# A minibinder for chromophore lyase CpcS/CpeS, swap by swap

The target was the chromophore lyase CpcS/CpeS from Cyanobacteriota.

Target sequence: MEIVNFFEKLAGRWFSQRTTHALSTQQSKAGKSDLEIEFLPPEADAVQQLYQQADTGSGLSAAEVPAPLCGLLIQQSSTIEGDSNPQVSTTLMVPLVPANADPYTGILLRSGTNEKSTYSLEEEVLTIVNDNKDVHSEERLWFVNDNLRMRTGTTELKSGANSGLRIASFCSEIRLGVKPPKVDS

Starting binder sequence: DPVAEFFEDLHFYFKVFVSPVQNEKERRKKVFFVLPVMKQELKIAKRRGESLEEAKKVVKKIIKDIKEVQKNLDEELLKEIEEIEKLL

Folding the sequences together gives this model.
Amino acid sequence: MEIVNFFEKLAGRWFSQRTTHALSTQQSKAGKSDLEIEFLPPEADAVQQLYQQADTGSGLSAAEVPAPLCGLLIQQSSTIEGDSNPQVSTTLMVPLVPANADPYTGILLRSGTNEKSTYSLEEEVLTIVNDNKDVHSEERLWFVNDNLRMRTGTTELKSGANSGLRIASFCSEIRLGVKPPKVDS
Amino acid sequence: DPVAEFFEDLHFYFKVFVSPVQNEKERRKKVFFVLPVMKQELKIAKRRGESLEEAKKVVKKIIKDIKEVQKNLDEELLKEIEEIEKLL
């Protein structure tokens, strides 16, 4: 319940201001985003479709298969420094039930990729880790209050021409007064 | 030392996006972003049992720079600084 409640609090309309920094190259960029986030129950078609595509139960007994906790459908419109056209994207995130051995850590599914992410929720801080052959990233998210949240992140590139490059991200997000559409479970 | 690197990245953010802001009210909003970020990362590092030897040096430098730039520190900002110093 604590995990589901945290993800549910992410829903609504948000204004996001993000900066990214590469200290080794002395580069910084700023961007802004409008977010519309819808909370979905685990039974929602979109949640079930992503869950089935992820094939998380391969090699496990039925009792060991983690189930979806909920979904977040994220619509983002971003403007990056030096670009006049907004970038629009839609992402679905689905946290799975944590294992009994670690009740605060679980698999996080994302639309548009088969790469594994993990989440952990400890002392009201959500940490999301993505680690594969190309990238290691770690992002933290926590609420200052119901209407203000903060994100920090680091990404290290592991392959390609930019292998070893480290990028830091600092983000604040403020809830907008415009009410979101009512979420139908 | 990933903890110290995080704070060096945050210090770079401060120098680029916070320190140059001349409007005191606008700069105050950005300082209020930096302080909770520092506090949260210190708490996480302590929970993980990570060494804070090098990180403490960078944190103190950031706090010093904040005090030099944001001369009118209100009670909310002072409370955040005090909490950060307790974690050191």
């Amino acid at each position: 319940m604590e995990i589901v409640n945290f993800f549910e609090k992410l829903a609504g309309r948000w204004f996001s201001q993000r900066t990214t920094h590469a200290l080794s190259t002395q580069q910084s960029k700023a961007g802004k985003s409008d977010l519309e986030i819808e909370f979905l129950p685990p039974e929602a078609d979109a949640v079930q479709q992503l869950y089935q595509q992820a094939d998380t139960g391969s090699g496990l007994s039925a009792a060991e298969v983690p189930a979806p906790l909920c979904g977040l459908l994220i619509q983002q419109s971003s403007t990056i420094e030096g670009d006049s056209n907004p970038q629009v994207s839609t992402t679905l995130m689905v946290p799975l039930v944590p294992a009994n051995a670690d009740p605060y850590t679980g698999i996080l599914l994302r639309s548009g990729t088969n790469e594994k992410s993990t989440y952990s929720l400890e002392e009201e801080v959500l940490t999301i880790v993505n680690d594969n052959k190309d990238v290691h990233s770690e992002e933290r998210l926590w609420f200052v209050n119901d209407n203000l949240r903060m994100r920090t992140g680091t990404t290290e590139l592991k392959s390609g021409a930019n292998s070893g490059l480290r990028i830091a991200s600092f983000c604040s997000e403020i809830r907008l007064g415009v009410k979101p559409p009512k979420v139908d479970s | 030392d990933p903890v110290a690197e995080f704070f060096e990245d945050l210090h770079f953010y401060f120098k680029v996006f916070v320190s140059p802001v001349q409007n005191e009210k606008e700069r105050r909003k950005k300082v209020f972003f930096v302080l909770p970020v520092m506090k949260q990362e210190l708490k996480i590092a302590k929970r993980r049992g990570e060494s804070l030897e090098e990180a403490k040096k960078v944190v103190k430098k950031i706090i010093k720079d904040i005090k030099e730039v944001q001369k009118n520190l209100d009670e909310e900002l002072l409370k955040e600084i005090e909490e950060i110093e307790k974690l050191l």

All structures and outcomes below were computed rather than measured, so they remain unverified predictions.

## 1. F12L

With F12L installed, the binder was predicted to be far inferior to the starting design, which remained the reference (the best design so far). In the binder's first helix, Phe12 had rested against target His21, Leu23 and Gln26, whereas the mutant could not be placed reliably. Leucine is also hydrophobic, so the flat ring may have been what mattered.

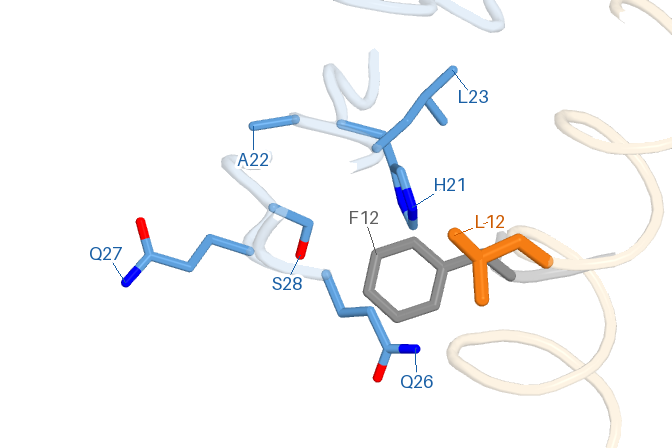
F12L, with the old side chain in gray, the new one in orange, and target residues including His21, Leu23 and Gln26 in blue. These views use one predicted model apiece and draw its polar contacts as dashes; some don't hold up in repeat predictions, and the text doesn't count them.

## 2. F33V

Note on F33V: predicted binding went down sharply. Binder Phe33, in the second helix, had covered target Met150, Phe170, Cys171 and Ser172. No dependable binding arrangement emerged with valine, which was probably too short to span these strand residues.

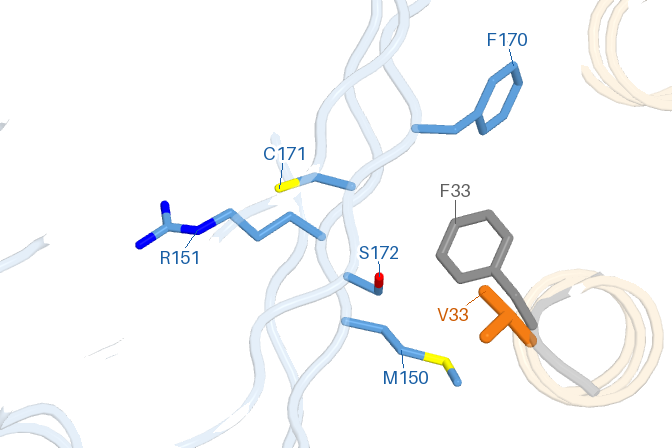
F33V laid onto the reference pose, near target Met150, Phe170, Cys171 and Ser172.

## 3. F33T

I'd call F33T a heavy loser for predicted binding. It too left the binder without a trustworthy position. Threonine shares valine's short, branched shape but carries a hydroxyl, so the common problem seemed to be reach toward target Met150 and its neighbours, rather than polarity.

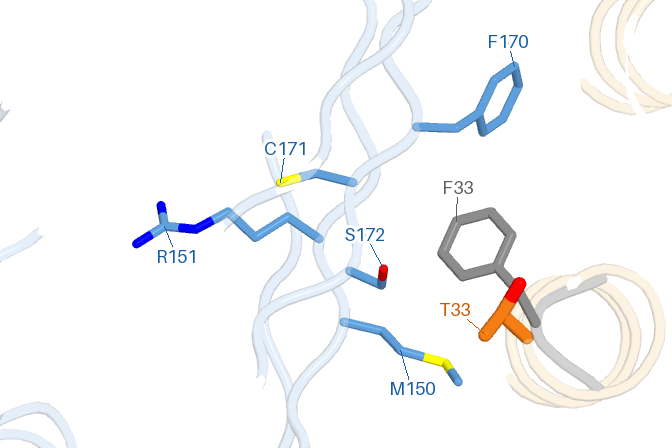
F33T laid onto the reference pose, near target Met150, Phe170, Cys171 and Ser172.

## 4. E8K

With E8K installed, the binder was modelled as inferior. Position 8, in the first helix, only grazed target Leu23 before and after, but binder Glu5 lost its salt bridge to target Arg166. Reversing a charge one helical turn away may have disturbed that pairing.

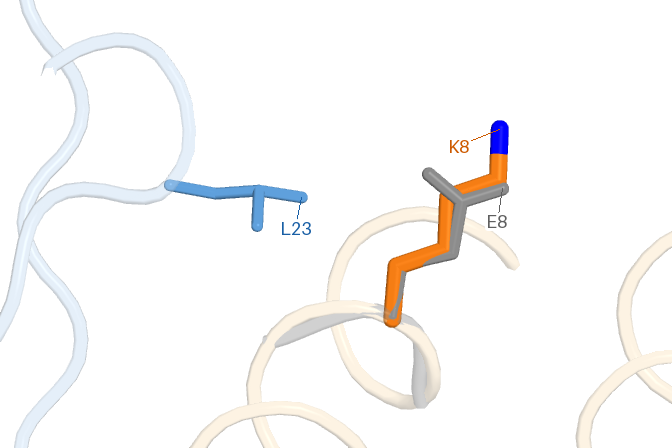
E8K beside target Leu23.

## 5. Y13H

Note on Y13H: predicted binding went up, and this mutant became the reference. Like the tyrosine, His13 in the binder's first helix lay against target Thr19, His21 and Phe170, but it added hydrogen bonds to Thr19 and His21. A compact ring with polar nitrogens apparently suited this partly polar patch.

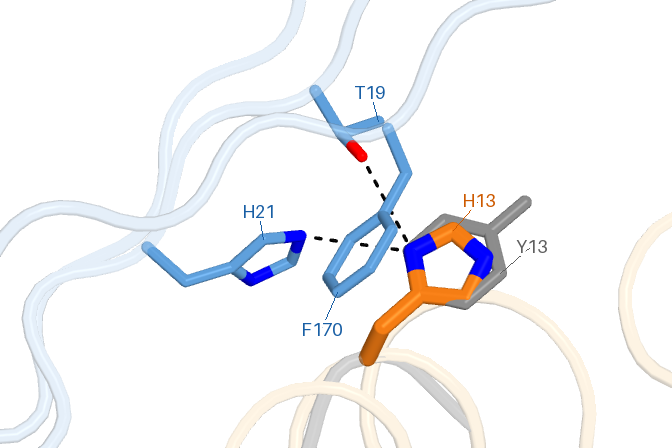
Y13H among target Thr19, His21 and Phe170.

## 6. I44E

I'd call I44E a loser for predicted binding, by a wide margin. Ile44, in the binder's second helix, had leaned on target Arg140, and the mutant's placement was uncertain. Although glutamate can pair with arginine, this spot may have needed a nonpolar surface against the arginine's long side chain.

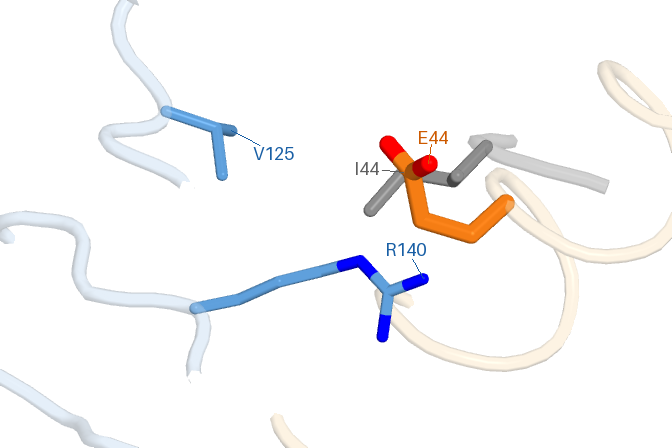
I44E near target Val125 and Arg140.

## 7. E41D

With E41D installed, the binder was predicted to be equivalent, so the reference stood. The shorter acid in the second helix kept the salt bridge to target Arg140 and gained a hydrogen bond to target Thr152, while packing shifted elsewhere. Either acid seemed able to supply the charge.

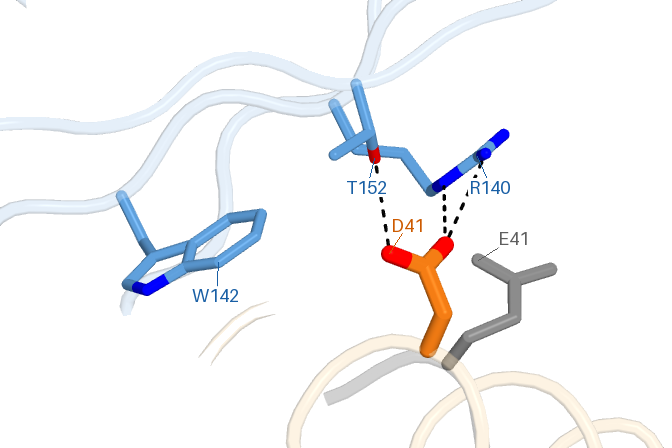
E41D with target Arg140, Trp142 and Thr152.

## 8. P36V

Note on P36V: computed binding rose, and the swap joined Y13H in the reference. Both proline and valine touched target Met150, while binder Glu41 gained a hydrogen bond to target Thr152. Proline interrupts helical hydrogen bonding, so replacing it may have helped the second helix settle onto the target.

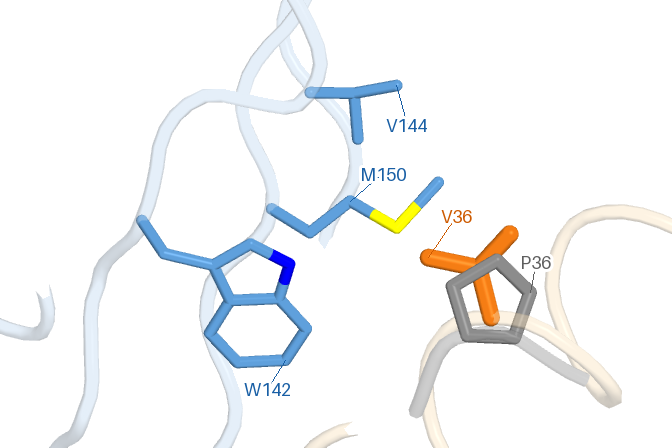
P36V near target Trp142, Val144 and Met150.

## 9. F6K

I'd call F6K a severe loser for modelled binding. Phe6, in the binder's first helix, had nestled against target Thr152, Thr154 and Phe170. Lysine gave up that packing and sat near the positive target Arg140, while binder Arg48 lost its salt bridge to target Glu138. Lost burial and charge repulsion probably both contributed.

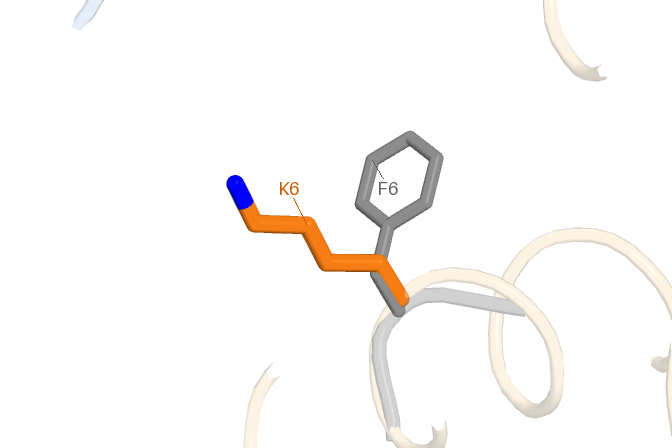
F6K with the old binder laid onto the new pose, and no target residue close enough to draw.

## 10. F17N

With F17N installed, the binder was expected to bind about equally, and the swap was not kept. Phe17, in the binder's first helix, had contacted target Thr19, His21, Ser28 and Ala30, whereas asparagine merely brushed that patch. The ring seemed dispensable, although new packing of binder Phe32 on target Met150 and binder Val36 on target Trp142 may have compensated.

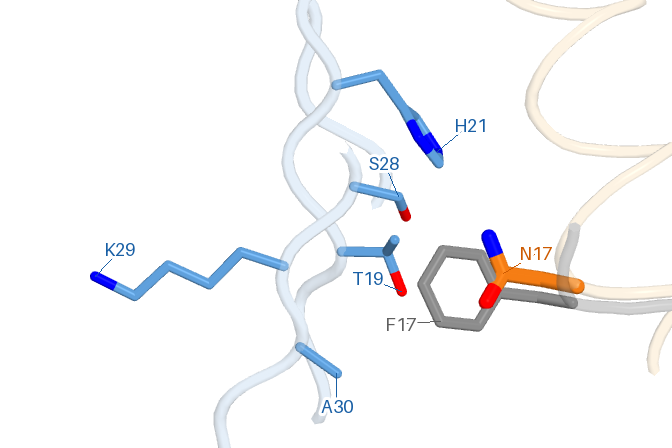
F17N facing target Thr19, His21, Ser28 and Ala30.

## 11. F12H+F33M

Note on F12H+F33M: predicted binding stayed put, as did the reference. Binder His12 traded the old packing for a hydrogen bond to target Ser28. Binder Met33 still reached target Met150 and Ser172, though not Phe170 or Cys171. Keeping a ring at 12 and a long hydrophobic side chain at 33 may explain the tolerance, but neither swap was tried alone.

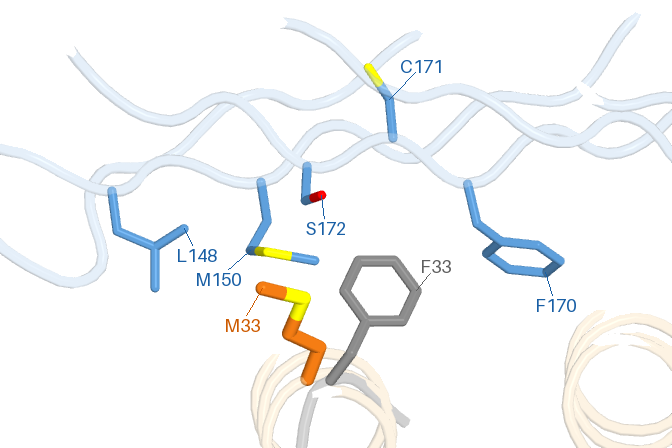
F33M near target Met150, Phe170, Cys171 and Ser172.

## 12. D9A+F17R

I'd call D9A+F17R a winner for predicted binding, and both first-helix swaps entered the reference. Binder Ala9 gave up aspartate's salt bridge to target Arg166 and contact with Ala168, while keeping Phe170 and gaining Leu23. Binder Arg17 retained only target Thr19 from the ring's packing, but added a hydrogen bond to Ser28 and a salt bridge to Glu81 in a target loop. The new contacts plausibly outweighed the losses, though neither swap could be credited separately.

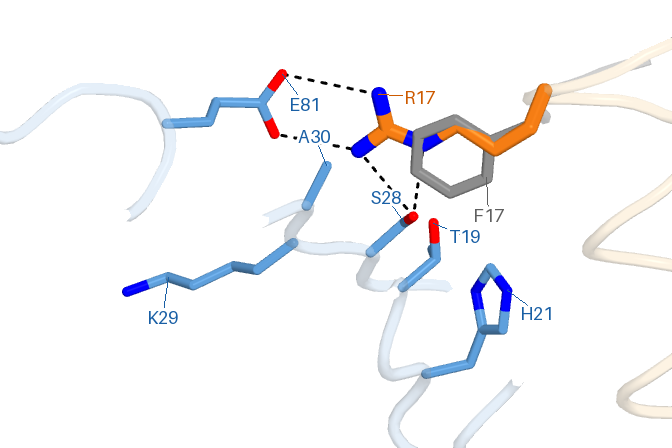
F17R with target Thr19, Ser28 and Glu81.

## 13. L10M+F32Y

With L10M+F32Y installed, the binder was computed to be equivalent, and neither swap was retained. In the binder's first helix, Met10 met target Phe170 as leucine had. In the second, Tyr32 only skimmed target Val144, Leu148 and Met150, where phenylalanine had pressed against Val144 and Met150. Both positions may have been tolerant, or the effects may have cancelled.

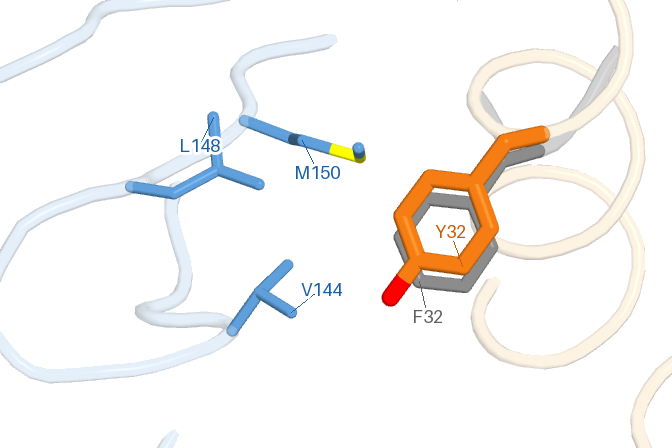
F32Y beside target Val144, Leu148 and Met150.

## 14. Q40I

Note on Q40I: modelled binding held steady, leaving the reference unchanged. Gln40, in the binder's second helix, had touched target Val125 and Trp142, and isoleucine kept only Trp142. Glutamine's amide therefore appeared inessential when a side chain of similar bulk replaced it.

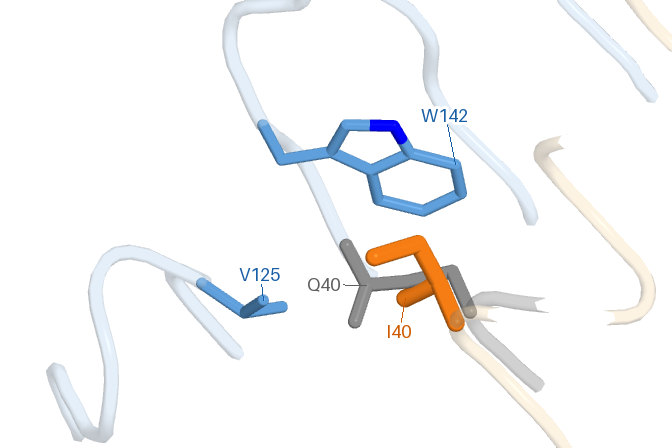
Q40I near target Val125 and Trp142.

## 15. Q40S

I'd call Q40S a major loser for predicted binding. Like isoleucine, serine kept target Trp142 and lost Val125, but binder Glu41 also stopped packing against target Arg140. That difference hardly explained so large a drop. Serine may have been too small to fill the space, or less favorable for the helix.

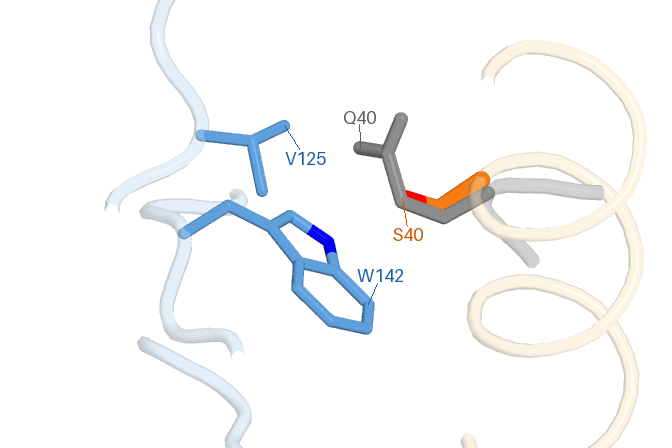
Q40S near target Val125 and Trp142.

## 16. H13T+R47Y

With H13T+R47Y installed, the binder was predicted to be inferior. Binder Thr13 stayed against target Thr19 and Phe170 but lost both packing and hydrogen bonding with His21. In the binder's second helix, Tyr47 scarcely reached target Glu122, whereas arginine had formed salt bridges with Glu122 and Glu123. Either loss, or both, could have caused the decline.

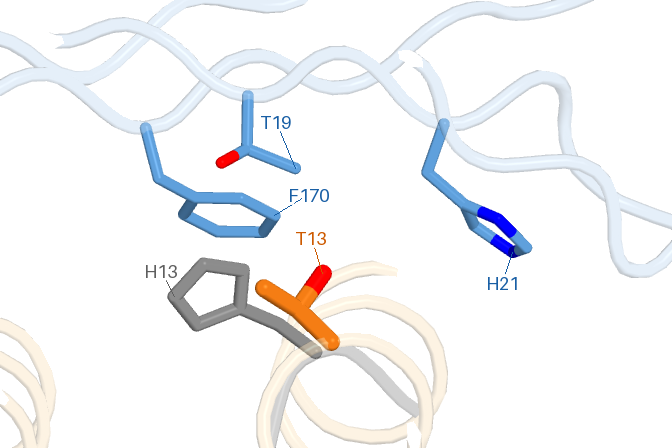
H13T among target Thr19, His21 and Phe170.

## What this target wanted from a binder

The best design carried D9A+Y13H+F17R+P36V and was predicted to bind far better than the start, with a confidently modelled interface.

Final binder sequence: DPVAEFFEALHFHFKVRVSPVQNEKERRKKVFFVLVVMKQELKIAKRRGESLEEAKKVVKKIIKDIKEVQKNLDEELLKEIEEIEKLL

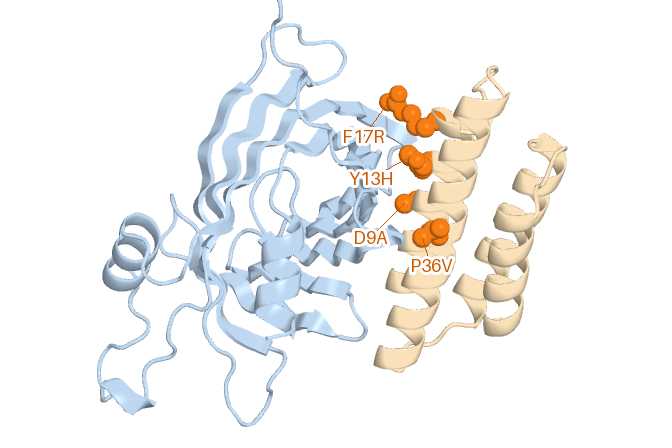
The final complex, with the target in pale blue, the binder in pale orange, and side chains that differ from the start as orange spheres.

The predictions favored two helices laying hydrophobic side chains across the target's strands, around Met150 and Phe170. On the binder, they favored phenylalanine at 6, a ring at 12, a large hydrophobic residue at 33, valine over proline at 36, moderate bulk at 40 and isoleucine at 44.

Around that core, they favored matched polar partners, notably binder His13 against target Thr19 and His21. Either acid at binder position 41 paired with target Arg140. Binder Arg17, reaching target Glu81, was favored together with Ala9, while support for binder Arg47 beside target Glu122 and Glu123 also came only from a double swap.

The predictions argued against small side chains at binder positions 33 and 40, leucine at 12, lysine at 6 or 8, and glutamate at 44, even with an opposite charge nearby.